# A nanobody against a Sphingomonas response regulator

A glutamine on the target's C-terminal helix sits where all three loops of the starting nanobody meet. The target is a DNA-binding NarL/FixJ family response regulator from Sphingomonas, possibly just one domain of it. Nothing here is measured: every structure and outcome is a computed prediction.

Target sequence: MTELTLKGCSILVVEDEYLLAEELSAALAAESVQVVGPAATVEQGTAFLRDTPRLNGAILDVNLRGEPVFDLADMLAEQGVPFMFTTGYDASIIPDRFTHVARYEKPLRMSQIIKTMGQLSYDMKV

Starting nanobody: EVQLLESGGGLVQPGGSLRLSCAASGRPIGIYTLAWFRQAPGKERELVSEIDIIDETKYADSVKGRFTISRDNSKNTLYLQMNSLKPEDTAVYYCNALRAVGIRVSEYWGQGTLVTVSS

Predicted starting complex, target first:
Amino acid sequence: MTELTLKGCSILVVEDEYLLAEELSAALAAESVQVVGPAATVEQGTAFLRDTPRLNGAILDVNLRGEPVFDLADMLAEQGVPFMFTTGYDASIIPDRFTHVARYEKPLRMSQIIKTMGQLSYDMKV
Amino acid sequence: EVQLLESGGGLVQPGGSLRLSCAASGRPIGIYTLAWFRQAPGKERELVSEIDIIDETKYADSVKGRFTISRDNSKNTLYLQMNSLKPEDTAVYYCNALRAVGIRVSEYWGQGTLVTVSS
């Protein structure tokens, strides 16, 4: 990946498993990303979205306890912020409107997450 | 937007090999899911092979083991290596690039290159 880096990007992480949220945050920070969150709930994620006017991307756990993450995904889509999903081992039904959104099954490979976010955020880094 | 130009088609005997190229310009190919489609006379366009943004590949059952999709980001080019060609592989082959950001999907097609496999 020659020109697709995350350096200087702000990426929202929505994940309620503490150790995984820290691992994602550390992997992103190692790429000089400003990690927004991590948020453990849709409410927290929504608040971060409102408070971060130059968000370059988001990583959303579809297996979040409580409310489905898809309302937050709709808000991100409306604002033109690219995002990807992570999924657990349990089968999760992702709405058809997100059929083309990148999704990765846990356990996560951090290098693939970083590569994917860099590619998704390409137009945001101009 | 990305522009796609296929090349490498031609006439080849059964059992032969051919390599198709799809040169891209305007945007880096690494941000797209890339694919080869083909359309034989009188048939619908069908997916032949796909390579996603993390280099994971898929193949139609009819070409598995014979065709190999690859890309070279430094040359901004997608390839299809076609081995052990059969008359049923005769078709116009199209390069396809798809980028999805949230629910926004952009899709781009080349003009196609003809592959004829006949004795």

Numbering runs sequentially along each chain, without an antibody scheme. The glutamine is target Q119. Each step mutates the binder and is compared with the baseline, the best design so far.

## The helix face and its flanks

Step 1. Does changing P to V at position 28, I to L at 54 and I to Q at 103 enhance binding? P28 rests on target Y122, I54 on target Y104, and I103 on target R97 and F98.

Result: No, predicted binding falls, and no reliable pose emerges. Losing proline's rigidity or putting a polar amide beside F98 could each contribute.

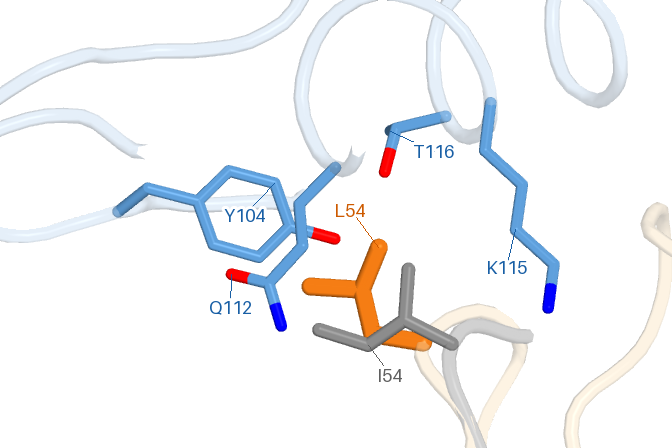
I to L at 54 on the baseline pose near target Y104, Q112 and K115, with the old side chain gray, the new orange and the target blue. The close-ups each come from a single predicted structure, whose polar contacts are dashed; the text follows the consensus of the predictions, so the two can differ.

Step 2. Would you keep G to T at position 30, I to V at 53 and I to D at 54? G30 and I53 make backbone hydrogen bonds with target Q119, while I54 lies against target Y104.

Result: Drop them; modelled binding suffers and the docking is uncertain. Aspartate may be a poor substitute for a hydrophobic contact, though it is not tested alone.

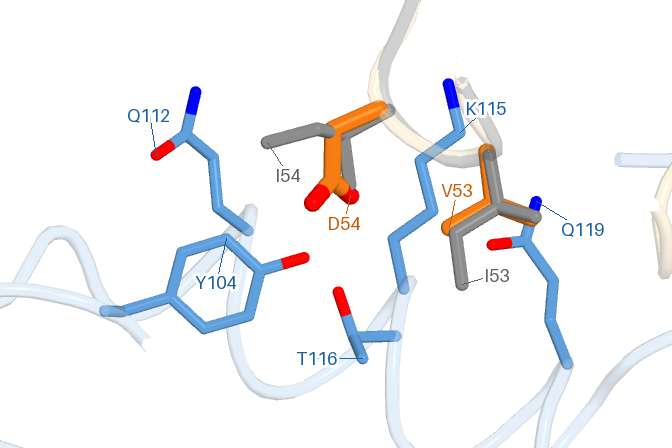
I to V at 53 and I to D at 54 on the baseline pose, near target Y104, K115 and Q119.

Step 3. Does binding survive R to F at position 99 intact? R99 forms a salt bridge with target D123 and hydrogen bonds to the backbone of target Q119 and L120.

Result: No, it is predicted to weaken, with no dependable placement. Phenylalanine has neither charge nor side-chain donors, so it probably cannot replace arginine at this helix end.

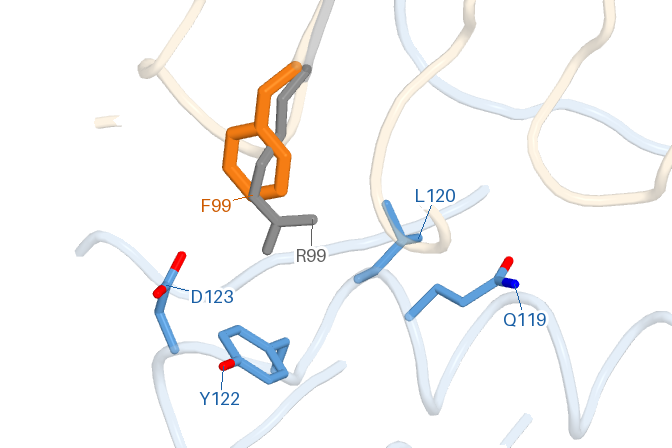
R to F at 99 on the baseline pose, near target Q119, L120 and D123.

## CDR3 and its neighbours

Step 4. Does changing G to R at position 102, I to V at 103 and R to K at 104 enhance binding? G102 grazes target F83 and V101, I103 meets target R97 and F98, and R104 has no lasting partner.

Result: No, computed binding drops and the pose is unresolved. Arginine may crowd the loop, while valine offers less hydrophobic surface.

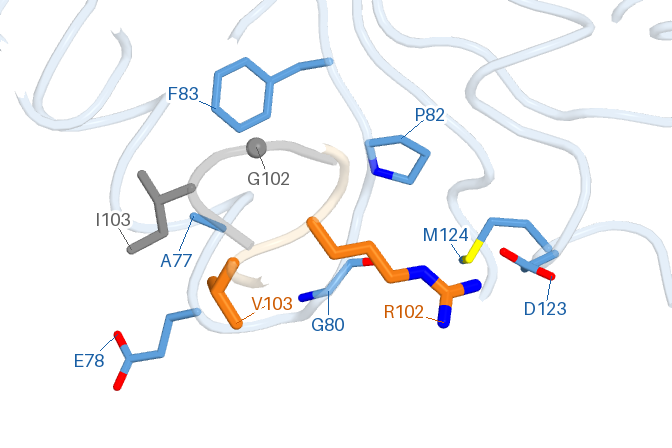
I to V at 103 and G to R at 102 on the baseline pose, near target A77, P82 and F83.

Step 5. Would you keep G to E at position 30, I to Y at 53 and G to R at 102? G30 and I53 hold target Q119 through backbone hydrogen bonds; G102 only brushes the target.

Result: Drop them; predicted binding suffers, without a trustworthy complex. All three add bulk, but which one matters is unclear.

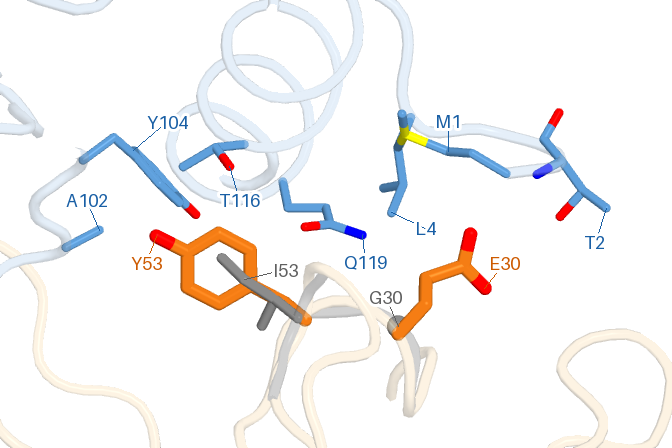
I to Y at 53 and G to E at 30 on the baseline pose, near target L4, Y104 and Q119.

Step 6. Does binding survive D to S at position 55, G to H at 102 and I to L at 103? D55 pairs with target K115, G102 skims target F83, and I103 contacts target R97 and F98.

Result: No, it weakens in the model, which settles on no clear arrangement. Serine gives up a salt bridge, but the altered CDR3 could equally be responsible.

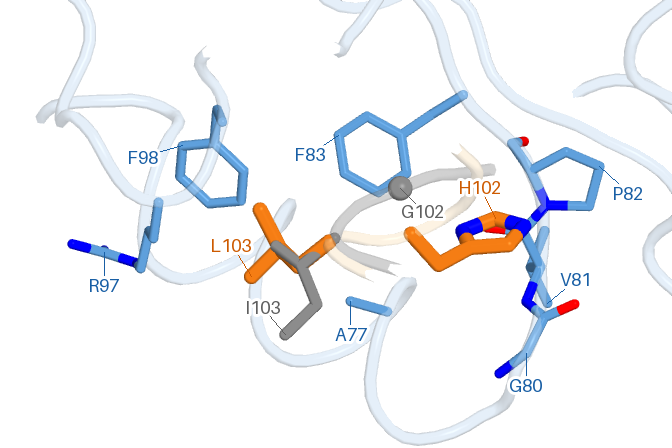
I to L at 103 and G to H at 102 on the baseline pose, near target F83, R97 and F98.

Step 7. Does A to Y at position 100 enhance binding? The binder's A100 sits against the target's H100.

Result: Yes, predicted binding improves, and this becomes the baseline. Y100 still meets the histidine, plausibly covering more of it than a methyl group can. The pose shifts: binder D55 loses its salt bridge with target K115, and binder V101 leaves target P82. Binder R71 also moves away from K115, perhaps easing repulsion between their positive charges.

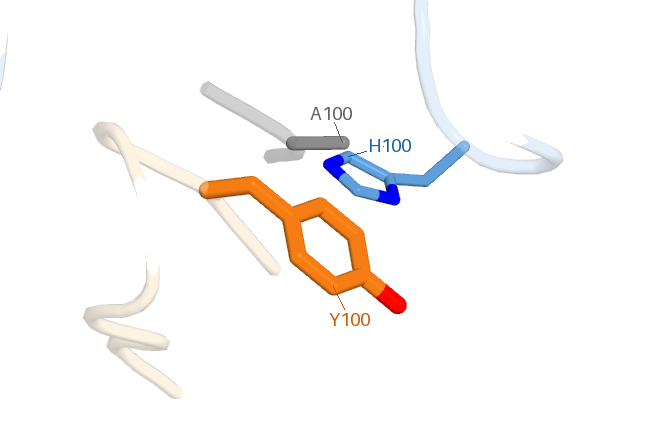
A to Y at 100, beside target H100.

## CDR1 and target Y122

Step 8. Would you keep R to E at position 27, P to M at 28 and G to S at 30? R27 pairs with target D123 and, like P28, touches target Y122. G30 hydrogen-bonds to target Q119.

Result: Drop them; modelled binding suffers badly and no pose is convincing. Glutamate facing D123 would turn attraction into repulsion, a likely contributor.

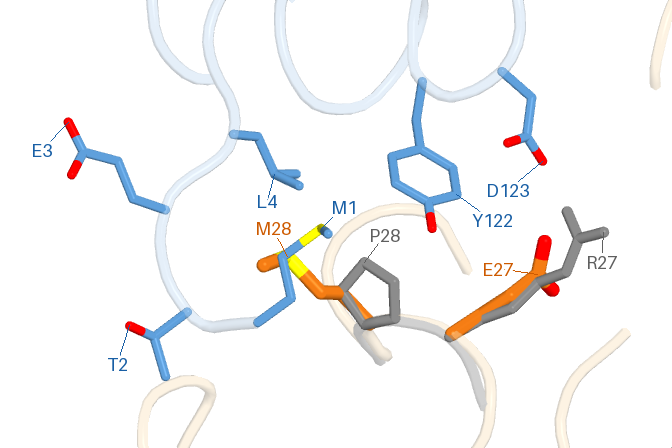
P to M at 28 and R to E at 27 on the baseline pose, near target Y122 and D123.

Step 9. Does binding survive G to F at position 30 intact? G30 contributes a backbone hydrogen bond with target Q119.

Result: No, it is predicted to weaken sharply, leaving the placement in doubt. With the other loops as they stand, the ring may be hard to accommodate.

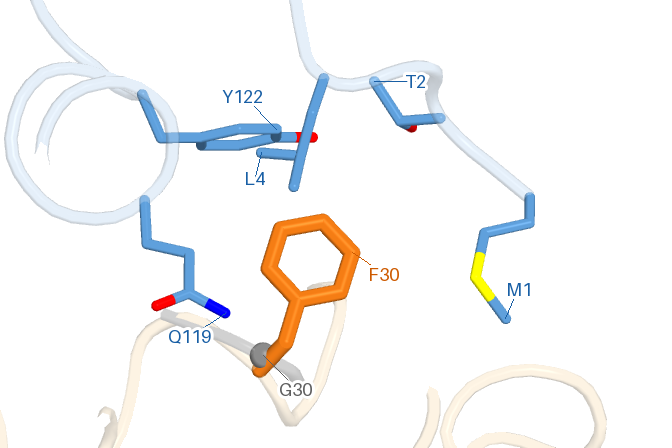
G to F at 30, near target L4, Q119 and Y122.

## Target H100 and the surrounding loops

Step 10. Does changing R to Y at position 99, Y to R at 100 and V to Y at 101 enhance binding? R99 now bonds to the backbone of target Q119, L120 and Y122. Y100 rests on target H100, and V101 grazes target G80.

Result: No, computed binding falls steeply, with no credible docking. Removing R99 already hurts in step 3, and losing the ring at 100 may add to that.

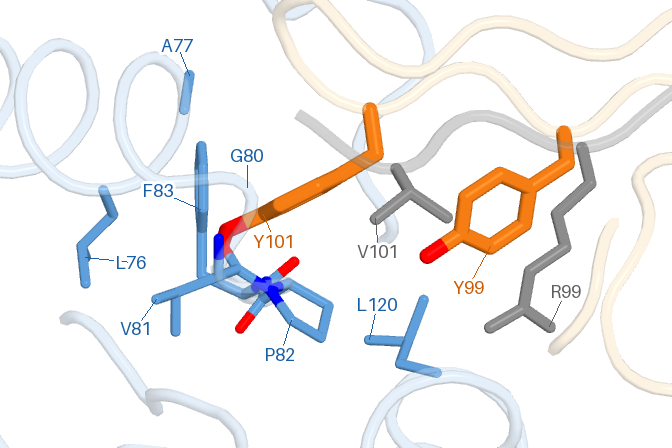
V to Y at 101 and R to Y at 99, near target P82, F83 and L120.

Step 11. Would you keep I to V at position 53, Y to F at 100 and G to P at 102? I53 engages target Q119 and L120, Y100 meets target H100, and G102 lightly touches target A77, G80 and H100.

Result: Drop them; predicted binding suffers greatly and the pose is indeterminate. Proline may distort CDR3, so this does not show that the tyrosine hydroxyl is needed.

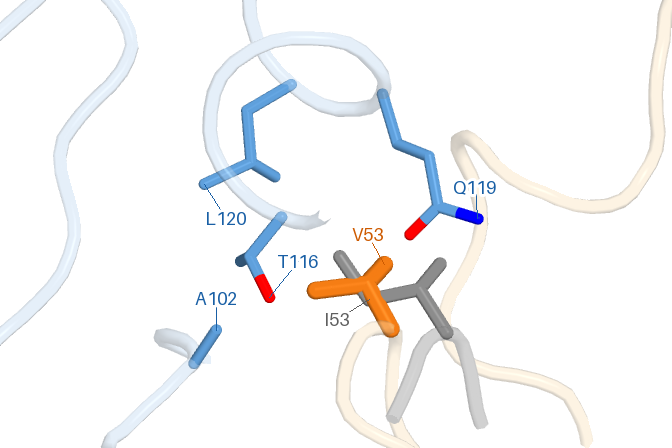
I to V at 53, near target T116, Q119 and L120.

Step 12. Does binding survive P to V at position 28, I to F at 54 and Y to R at 100? These residues lie against target Y122, Y104 and H100, respectively.

Result: No, modelled binding is much weaker, and the complex is poorly defined. Flexible, charged arginine may cover the histidine less well than tyrosine, though three contacts change together.

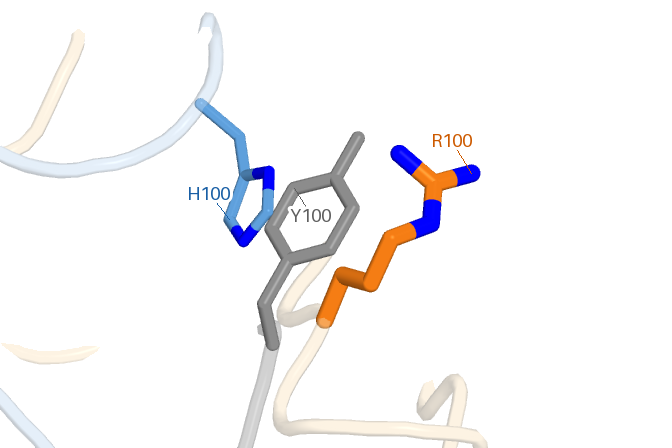
Y to R at 100 on the baseline pose, beside target H100.

Step 13. Does changing P to L at position 28, G to Y at 30 and Y to K at 100 enhance binding? The original residues contact target Y122, Q119 and H100, respectively.

Result: No, expected binding drops heavily, without a reliable fit. The loss echoes step 9's ring at 30 and step 12's positive charge at 100.

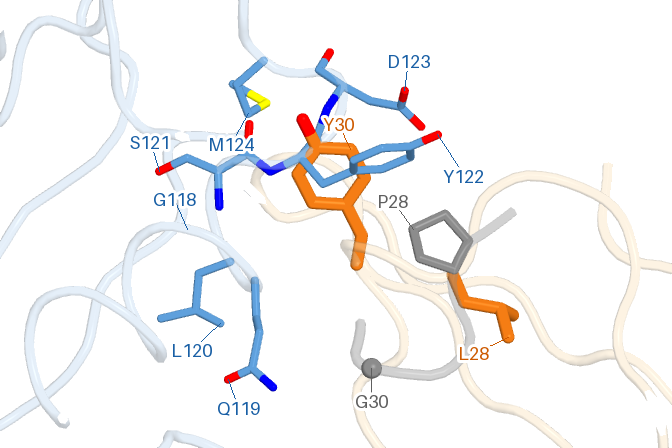
G to Y at 30 and P to L at 28 on the baseline pose, near target Q119, Y122 and D123.

## The F83 strand and the helix flanks

Step 14. Would you keep G to S at position 102? G102 makes only glancing contact with target A77, G80 and H100.

Result: Drop it; predicted binding suffers and the docking stays ambiguous. The contacts do not explain why so small an addition hurts.

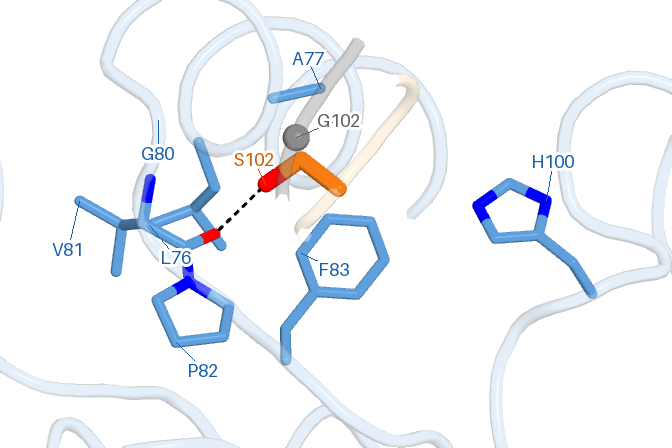
G to S at 102, near target A77, F83 and H100.

Step 15. Does binding survive G to F at position 30, I to F at 54 and G to S at 102? G30 bonds to target Q119, I54 rests on target Y104, and G102 skims target A77, G80 and H100.

Result: Yes, and predicted binding improves greatly, so all three are kept. The pose shifts. F30 nestles against target M1, T2, E3, L4 and Y122, while F54 lies on target Q112 and K115. S102 contacts target F83 and hydrogen-bonds to its backbone. Binder I31 and I53 gain backbone hydrogen bonds with target Q119 and K115, respectively, although I53 and R99 lose target L120.

F30 and S102 each hurt alone, so the mutations seem to cooperate, perhaps by supporting the new pose together. F54 is never tested by itself and cannot take sole credit.

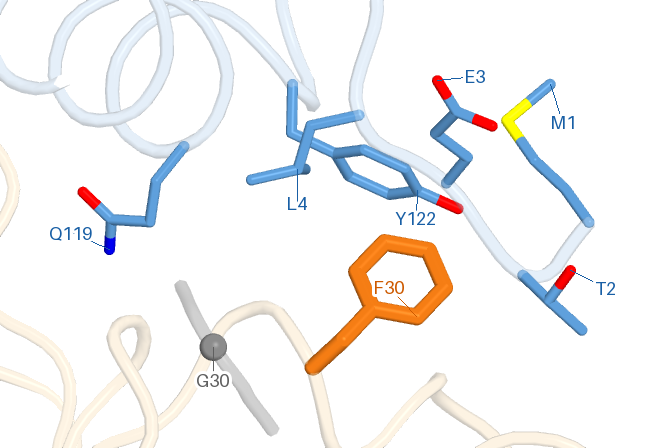
G to F at 30, near target M1, T2, E3, L4 and Y122.

## What this target wants

The best design carries F30, F54, Y100 and S102. Its predicted binding is far better than the start's, with moderate confidence in the interface.

Final sequence: EVQLLESGGGLVQPGGSLRLSCAASGRPIFIYTLAWFRQAPGKERELVSEIDIFDETKYADSVKGRFTISRDNSKNTLYLQMNSLKPEDTAVYYCNALRYVSIRVSEYWGQGTLVTVSS

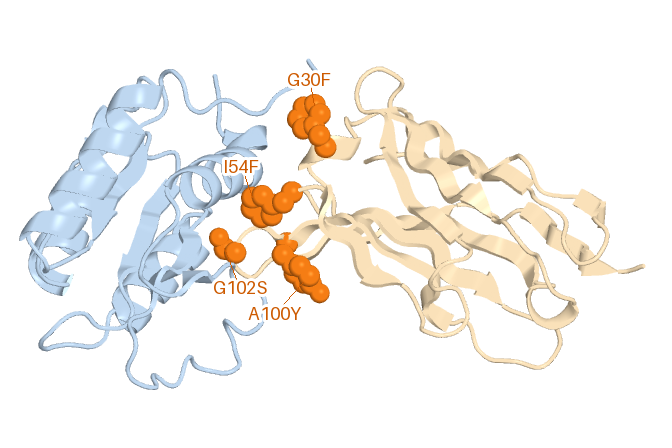
The final complex, target pale blue and binder pale orange, with changed side chains as orange spheres.

Along the target helix, the predictions favor arginines at binder positions 27 and 99 to pair with D123, with R99 also bonding to the Q119 backbone. Binder P28 and I31 cover target Y122, and I31 and I53 supply backbone hydrogen bonds. In CDR3, they favor tyrosine at 100 against target H100, with hydrophobic V101 on target P82 and I103 on target A77 and F98.

Phenylalanines at 30 and 54 and a small polar serine at 102 are favored as a set. The predictions argue against adding F30 or S102 alone, or replacing R99 with an aromatic residue. An acid at 27, a positive charge at 100 and bulky residues at 102 also look best avoided, though they are tried only alongside other mutations.